Fitting an antibody to the surface of CbpM

How does an antibody cover a surface where carboxylates, which are costly to take out of water, lie among hydrophobic side chains? A largely helical site on CbpM, the chaperone modulatory protein of Escherichia coli O1:K1 / APEC, poses this problem. All structures and binding effects described here are computed rather than measured.

Target: MANVTVTFTITEFCLHTGISEEELNEIVGLGVVEPSEIQETTWVFDDHAAIVVQRAVRLRHELALDWPGIAVALTLMDDIAHLKQENRLLRQRLSRFVAHP

Starting antibody Fv: VH: QVQLVQSGAEVKKPGSSVKVSCKASGGTFSVLRIHWVRQAPGQGLEWIGRIDAIIGTINYNQKFKGRATITADKSTSTAYMELSSLRSEDTAVYYCARAVVTGRYRMTYWGQGTLVTVSS VL: QIQLTQSPSSLSASVGDRVTITCSASSSVFSIYWYQQKPGKAPKAWIYYTSNLQSGVPSRFSGSGSGTDYTLTISSLQPEDFATYYCQQGSIDSATFGGGTKVEIK

Here is the predicted structure of the unmutated complex.
């Protein structure tokens, strides 16, 4: 059986993550988290979204940043992870042209 | 609600320029990472470029270097793409798309598209 | 510049069928993104980082692959899955789309 996906309504998500609905609207607008739209007015969120927001809340508390600052921090952390992966791939390609020790 | 609203359709003559706008909801940070993609009638998607206003970089598909100019105005939450020296093969629907934090290369939110028609 | 070749370019299948779409890269990439587009509409983000479903995407969709060979699979095709699917790769300075796969219901 594939992974079970838990979905949250706006109210459940805010309660679970510890943010207000006003904060949720802000961080969705910043691109920190993406909702799913079942209908034109209904947002739902999965547990992956909850993990992202819980990390964001932790960073906000620890770094004393506002939500725009947290959005930038998370973006740059994702960039670093991605660049490390890309660097690994490029090094693998280069190792085919250089004698291995 | 995240929305990207693009400027209206345009009809242009060959050799002229077009500037398409893309206004984002969500404040000044909503235009920090914007892609531009086009789709000619009956054809696939073609990436034009991306602006990353956080780090101050702009990247273009080599096909469009020298003709495309991508900018963003954080104060109005609006991104722009200008294409010069228009040809008939530039007739397409032009989309803006916004990246989310956890996927700089994925295009999560899309504008409605702007039809640009280049004809004599 | 990395080229992405999707196969097939179009297919017809019945409701309930298993459908597999492939995306082949001209050189290794670290991941692939998938988009669904219905006629007259903007594309929708569907799968990111090869195998992660966007929020709201039905669990009958899956993505897999590595290196140069990637797939999108629909385990039991539904009428609402009628669309064109595009693969996309990206790097720090570029992005490339595949040519698309049109899925039609018989």
């Amino acid at each position: 059986m594939a992974n079970v996906t838990v979905t949250f309504t706006i109210t459940e998500f805010c309660l679970h993550t510890g943010i207000s609905e006003e904060e949720l609207n802000e961080i969705v607008g910043l691109g920190v988290v993406e909702p799913s739209e079942i209908q034109e007015t209904t947002w739902v969120f999965d547990d992956h979204a909850a993990i992202v927001v819980q990390r964001a809340v932790r960073l906000r508390h620890e770094l004393a940043l506002d939500w725009p600052g947290i959005a930038v921090a998370l973006t740059l952390m994702d960039d670093i992870a991605h660049l490390k992966q890309e660097n690994r791939l490029l090094r693998q390609r280069l190792s085919r042209f250089v004698a291995h020790p | 609600q995240v929305q990207l609203v693009q400027s209206g359709a345009e009809v242009k003559k060959p050799g002229s320029s077009v500037k398409v706008s893309c206004k984002a909801s969500g404040g000044t940070f909503s235009v920090l990472r914007i892609h531009w993609v086009r789709q000619a009638p009956g054809q696939g998607l073609e990436w034009i470029g991306r602006i990353d206003a956080i780090i101050g970089t702009i990247n273009y598909n080599q096909k469009f270097k020298g003709r495309a100019t991508i900018t963003a105005d954080k104060s109005t939450s609006t991104a722009y793409m200008e294409l010069s020296s228009l040809r008939s093969e530039d007739t397409a629907v032009y989309y803006c798309a916004r990246a989310v934090v956890t996927g700089r290369y994925r295009m999560t939110y899309w504008g409605q598209g702007t039809l640009v028609t280049v004809s004599s | 510049q990395i080229q992405l070749t999707q196969s097939p370019s179009s297919l017809s299948a019945s409701v309930g069928d298993r459908v597999t779409i492939t995306c082949s890269a001209s050189s290794s990439v670290f991941s692939i993104y998938w988009y669904q587009q219905k006629p007259g509409k903007a594309p929708k983000a569907w799968i990111y980082y090869t195998s992660n479903l966007q929020s709201g995407v039905p669990s009958r969709f899956s993505g897999s692959g590595s290196g140069t060979d990637y797939t999108l699979t629909i385990s039991s095709l539904q009428p609402e899955d009628f669309a064109t699917y595009y693969c996309q790769q990206g790097s720090i300075d570029s992005a490339t789309f595949g040519g698309g796969t049109k899925v039609e219901i018989k």

Numbering is sequential along each chain. Antibody residues are marked heavy or light, and unmarked residues belong to the target. Each variant is made from the running best and compared with it, and only improvements are carried forward.

The first variant pairs heavy T102R in CDR-H3 with light F30M in CDR-L1. The threonine grazes Asp78, and the phenylalanine rests on His82 and Gln85. Following these mutations, predicted binding is reduced. Methionine keeps the ring's partners, while arginine makes only glancing contacts. Neither mutation can be blamed alone.

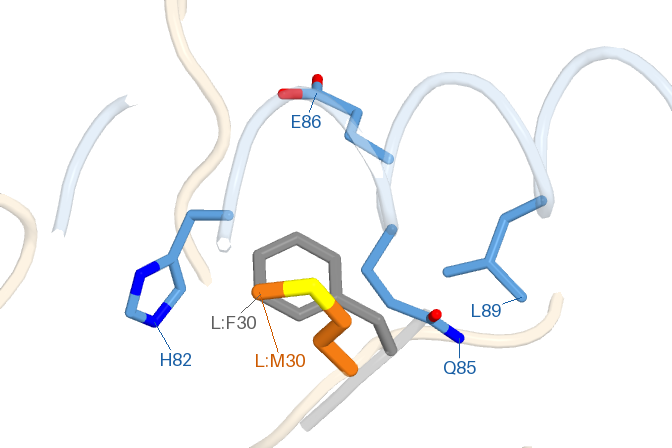
Light F30M near target His82, Gln85, Glu86 and Leu89, with the old side chain gray, the new one orange and target residues blue. Throughout, dashed lines are the polar contacts of just the one model drawn; some don't hold up in repeat predictions, and the text doesn't count them.

In CDR-L3, light Ile92 leans against Leu83. Consider light I92F, which tends to improve modelled binding and is kept. Phenylalanine lies across Asp79, His82 and Leu83, and its backbone hydrogen-bonds to Glu86. The broad ring probably spans neighbouring turns of the helix better than a compact, branched side chain.

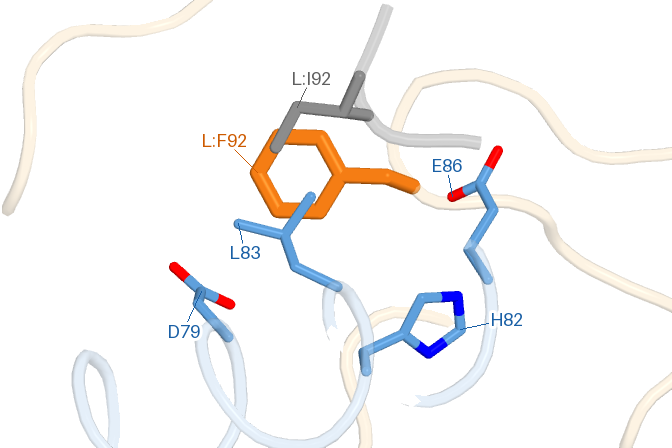
Light I92F with target Asp79, His82, Leu83 and Glu86.

Light S55F replaces a CDR-L2 serine whose backbone hydrogen-bonds to Ser36. The computed interaction roughly keeps the strength of the running best. The ring meets Thr7, Ser36, Glu37, Ile38 and Val44, but heavy Arg33 loses its salt bridge to Asp79, so gains and losses may cancel.

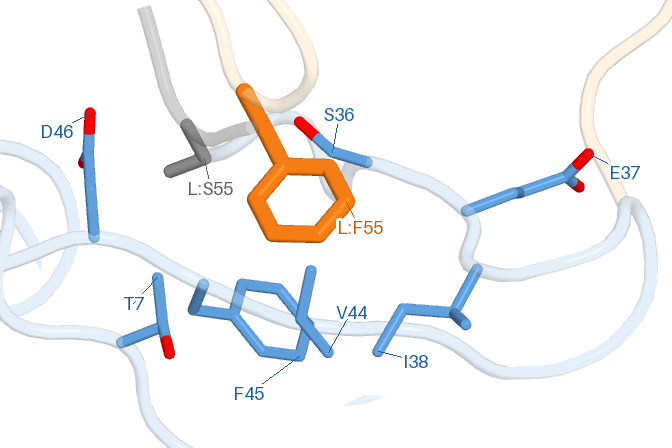
Light S55F with target Thr7, Ser36, Glu37, Ile38 and Val44.

Heavy I54L alters a CDR-H2 contact with Val72. Following this mutation, predicted binding is reduced. Leucine reaches Thr75 as well, but heavy Arg98 loses its hydrogen bond to Gly29. The different branching may disturb the fit elsewhere.

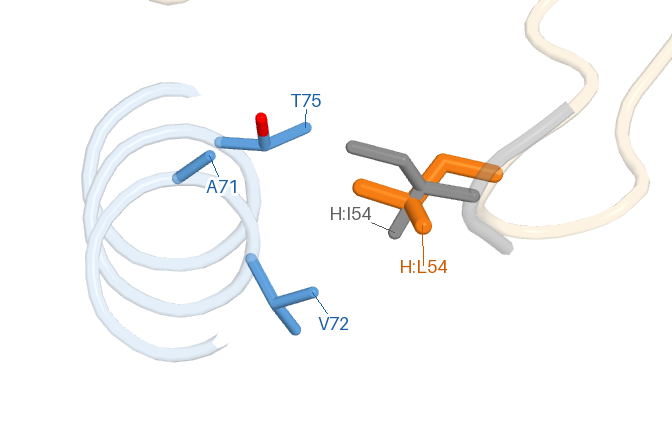
Heavy I54L with target Ala71, Val72 and Thr75.

In CDR-H1, heavy Phe29 sits against Leu30 and Pro68. Consider heavy F29M, which tends to leave modelled binding alone. Methionine gives up those partners and only skims Glu34, while the heavy chain's amino terminus finds Glu37, perhaps in compensation.

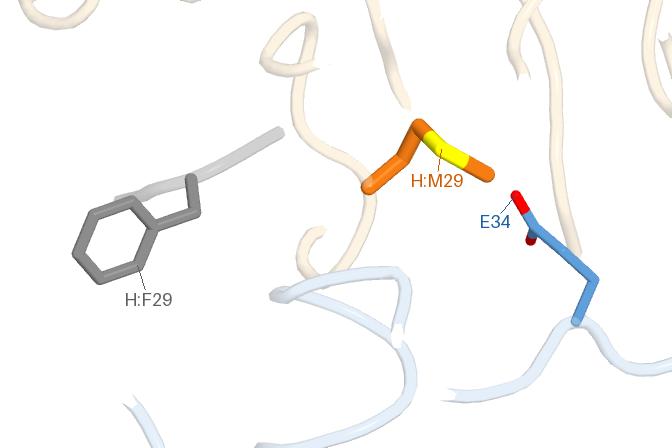
Heavy F29M near target Glu34, with the old binder laid onto the new pose.

Heavy Y105H and heavy T108V change CDR-H3 together. The tyrosine has no lasting target partner, and the threonine touches Glu34. The predicted interaction gains strength over the running best, and both mutations are kept. Histidine only brushes His82, as valine does Glu34, so the contacts explain neither the gain nor which mutation supplies it.

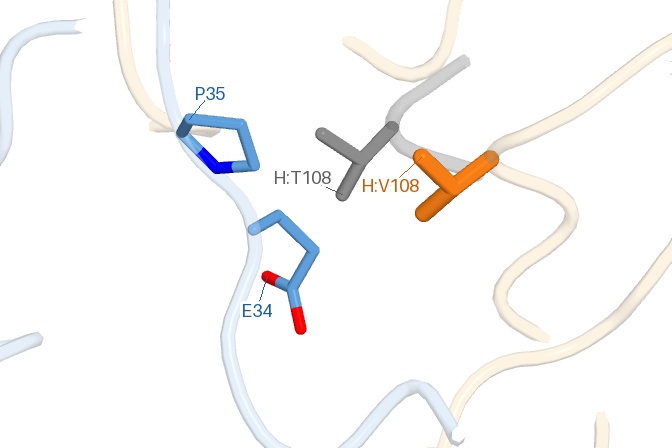
Heavy T108V with target Glu34 and Pro35.

Heavy R104L removes a CDR-H3 arginine that pairs with Asp79 and lies against His82. Following this mutation, computed binding is essentially unaltered. Leucine merely grazes Asp78, which suggests that this salt bridge contributes little overall.

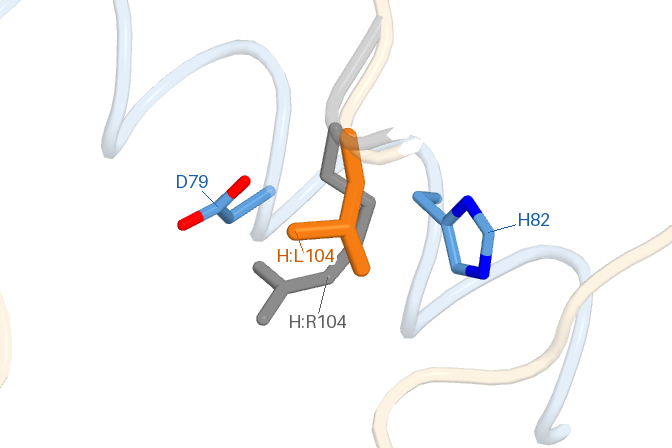
Heavy R104L with target Asp79 and His82.

Consider heavy R104E with light F92S, replacing that same arginine and the ring over Asp79, His82 and Leu83. The pair tends to worsen predicted binding. Glutamate brings a negative charge close to Asp79, while serine hydrogen-bonds to Glu86 but loses the ring's packing. Repulsion, lost packing or both could be responsible.

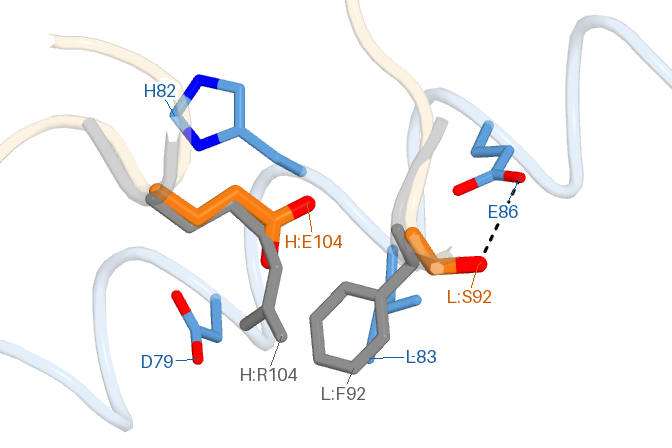
Light F92S and heavy R104E with target Asp79, His82, Leu83 and Glu86.

Heavy G103A adds a methyl group where the CDR-H3 backbone hydrogen-bonds to Asp78. The modelled interaction loses a great deal of strength against the running best. The bond disappears, alanine scarcely reaches Asp78, and the antibody settles differently on the target. The loop probably needs glycine's small size or backbone freedom.

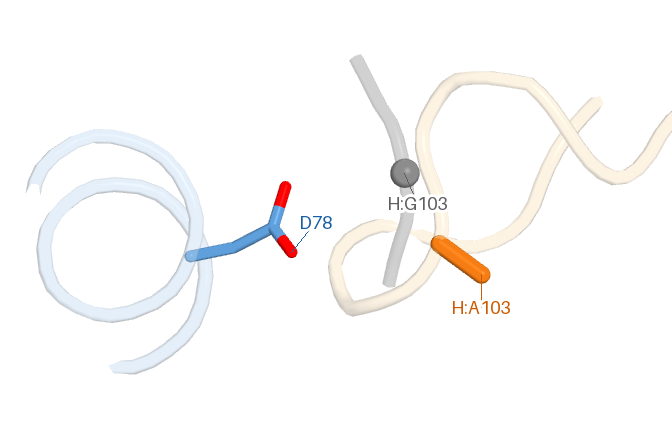
Heavy G103A with target Asp78.

Heavy V100Q and heavy G103R replace a CDR-H3 valine touching Gly31 and Glu34, and the glycine bonded to Asp78. Following these mutations, predicted binding is greatly reduced. Glutamine retains only Glu34, and arginine hydrogen-bonds to His48 in place of Asp78. Losing glycine may again be enough, although the glutamine could contribute.

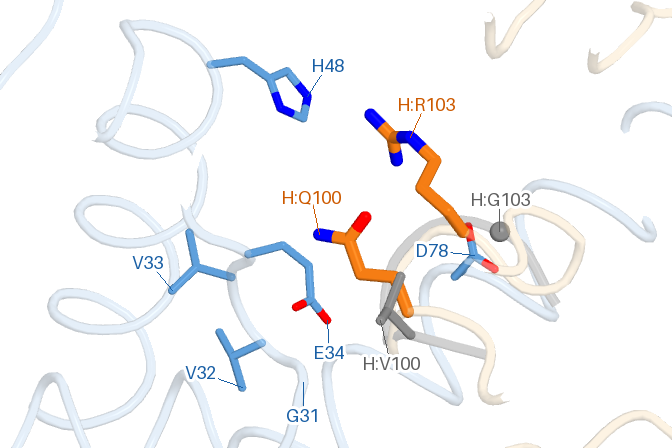
Heavy V100Q and G103R with target Gly31, Glu34, His48 and Asp78.

At the base of CDR-H3, heavy Arg98 hydrogen-bonds to the backbone of Gly29 and Leu30, while heavy Arg104 meets Asp79 and His82. Consider heavy R98N with heavy R104K, which tends to worsen computed binding. Lysine preserves the salt bridge, but asparagine falls out of contact. Since heavy position 104 tolerates leucine, the lost backbone bonds are the likelier cause.

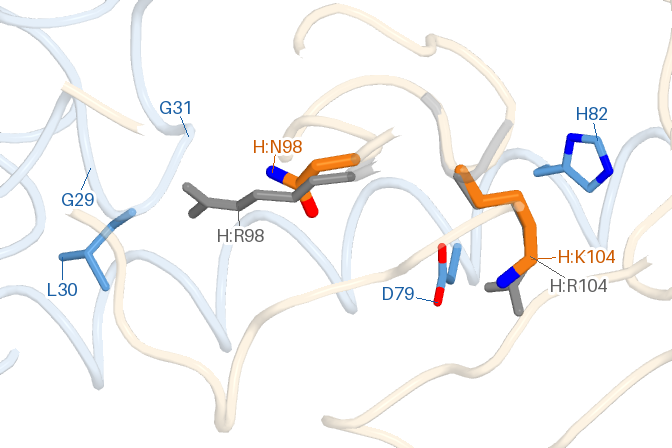
Heavy R104K and R98N with target Gly29, Leu30, Asp79 and His82.

Light Q54N shortens a CDR-L2 side chain that skims Glu34. The predicted interaction gains strength over the running best, and the mutation is kept. Asparagine has no persistent target contact, but light Tyr49 now presses on Asp78 and light Ser55 hydrogen-bonds to the Glu34 backbone. The benefit appears indirect, perhaps through a better seating of the loop.

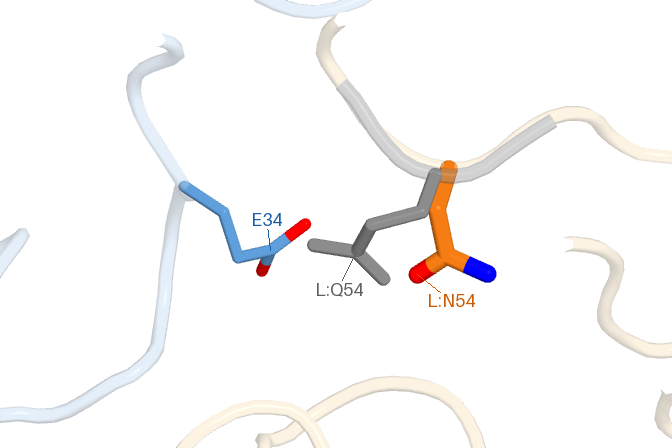
Light Q54N with target Glu34.

Heavy V100A trims the valine against Gly31 and Glu34, while light S91T enlarges a CDR-L3 serine that brushes His82 and Glu86. Following these mutations, modelled binding is reduced. Threonine settles against Glu86, alanine hardly reaches the valine's partners, and light Phe92 loses Asp79. Poorer packing in either loop could explain the result.

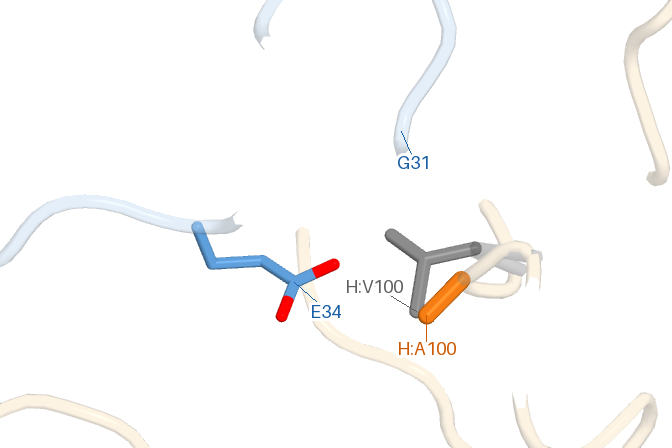
Heavy V100A with target Gly31 and Glu34.

In CDR-H1, heavy Thr28 lightly touches Gly29 and Leu30. Consider heavy T28W, which tends to worsen predicted binding slightly. Tryptophan finds no stable partner, and some contacts with Asp79 and His82 lapse, possibly through a small adjustment of the interface.

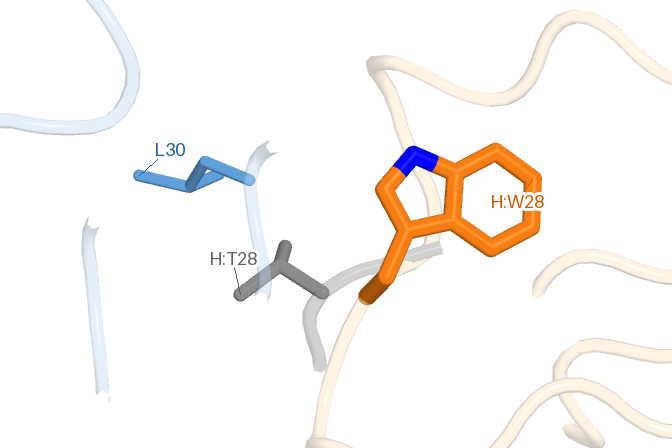
Heavy T28W with target Leu30.

Light F92I exchanges the ring over Asp79, His82 and Leu83 for the original residue. The computed interaction loses strength against the running best. Isoleucine holds only Leu83 and lacks the backbone bond to Glu86, supporting the idea that the ring's reach matters.

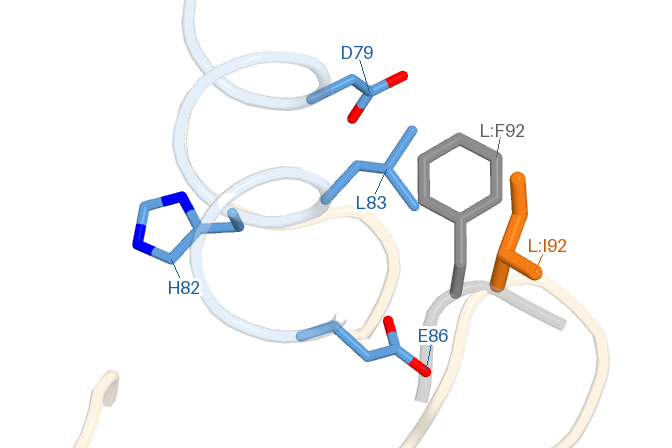
Light F92I with target Asp79, His82, Leu83 and Glu86.

Heavy V101I enlarges a CDR-H3 valine that nestles among Gly31, Val32 and Leu74 and bonds backbone to backbone with Gly31. Following this mutation, predicted binding is reduced. Isoleucine keeps these contacts and adds Ala71, but light Tyr49 loses its packing against Asp78. The extra bulk may displace neighbouring parts of the interface.

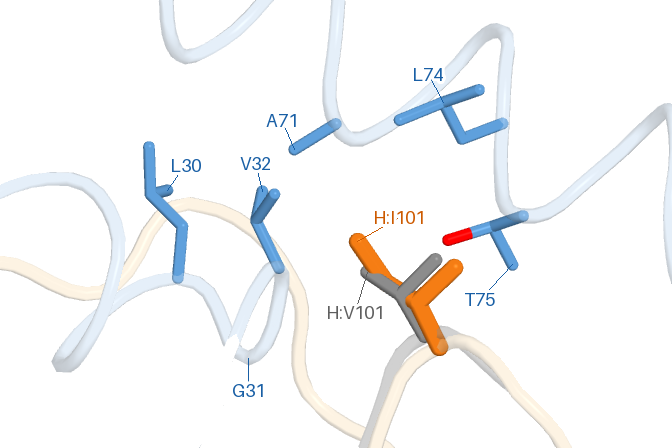
Heavy V101I with target Gly31, Val32, Ala71 and Leu74.

Light Ser91 lies just within reach of His82 and Glu86. Consider light S91E, which tends to worsen modelled binding. Glutamate forms a salt bridge with Arg93 but also crowds Glu86, and repulsion between the carboxylates plausibly outweighs the attraction.

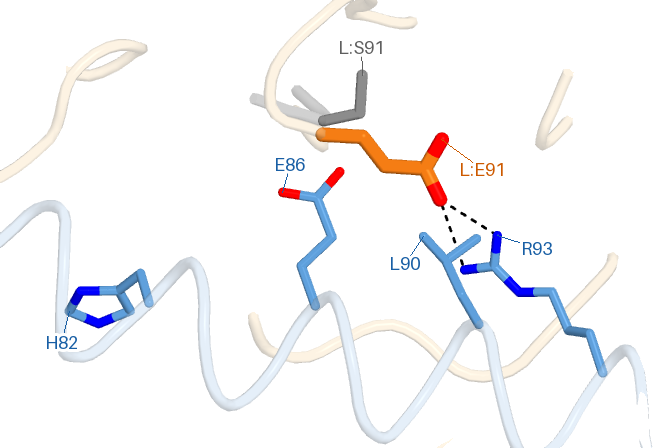
Light S91E with target His82, Glu86, Leu90 and Arg93.

Light F92V puts a small branched residue in place of the ring on Asp79, His82 and Leu83. The predicted interaction loses strength against the running best. Valine, like isoleucine, reaches only Leu83, so hydrophobic character alone seems insufficient.

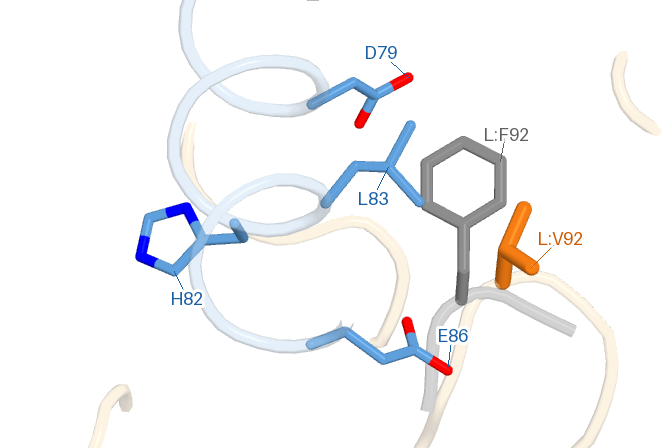
Light F92V with target Asp79, His82, Leu83 and Glu86.

The best design overall carries heavy Y105H and T108V with light Q54N and I92F, and it is predicted to bind far better than the starting antibody.

Final design: VH: QVQLVQSGAEVKKPGSSVKVSCKASGGTFSVLRIHWVRQAPGQGLEWIGRIDAIIGTINYNQKFKGRATITADKSTSTAYMELSSLRSEDTAVYYCARAVVTGRHRMVYWGQGTLVTVSS VL: QIQLTQSPSSLSASVGDRVTITCSASSSVFSIYWYQQKPGKAPKAWIYYTSNLNSGVPSRFSGSGSGTDYTLTISSLQPEDFATYYCQQGSFDSATFGGGTKVEIK

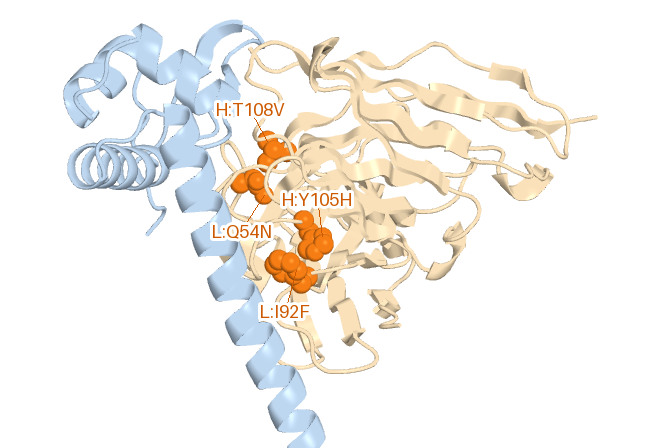
The whole final complex, with the target pale blue, the binder pale orange and side chains that differ from the start as orange spheres.

Against this target, the predictions favor phenylalanine at light position 92, covering the helix at Asp79, His82 and Leu83, with light Phe30 nearby on His82 and Gln85. In CDR-H3 they strongly favor heavy Gly103 beside Asp78, and prefer valine to isoleucine at heavy position 101. Paired mutations suggest, less firmly, keeping heavy Arg98 for its bonds to the target backbone and heavy Val100 for its packing. Heavy Arg33 and heavy Arg106 form salt bridges with Asp79 and Glu34 respectively, though neither is tested by mutation.

At the edges of the interface, the predictions favor light Asn54 and the combination of heavy His105 and heavy Val108, despite their scant direct contact. They disfavor a side chain at heavy position 103, smaller residues at light position 92, leucine at heavy position 54, and new carboxylates beside Glu86 or, less certainly, Asp79. Aromatic bulk is expected to help over the helix at light position 92, but brings no predicted gain at light position 55 or heavy position 28.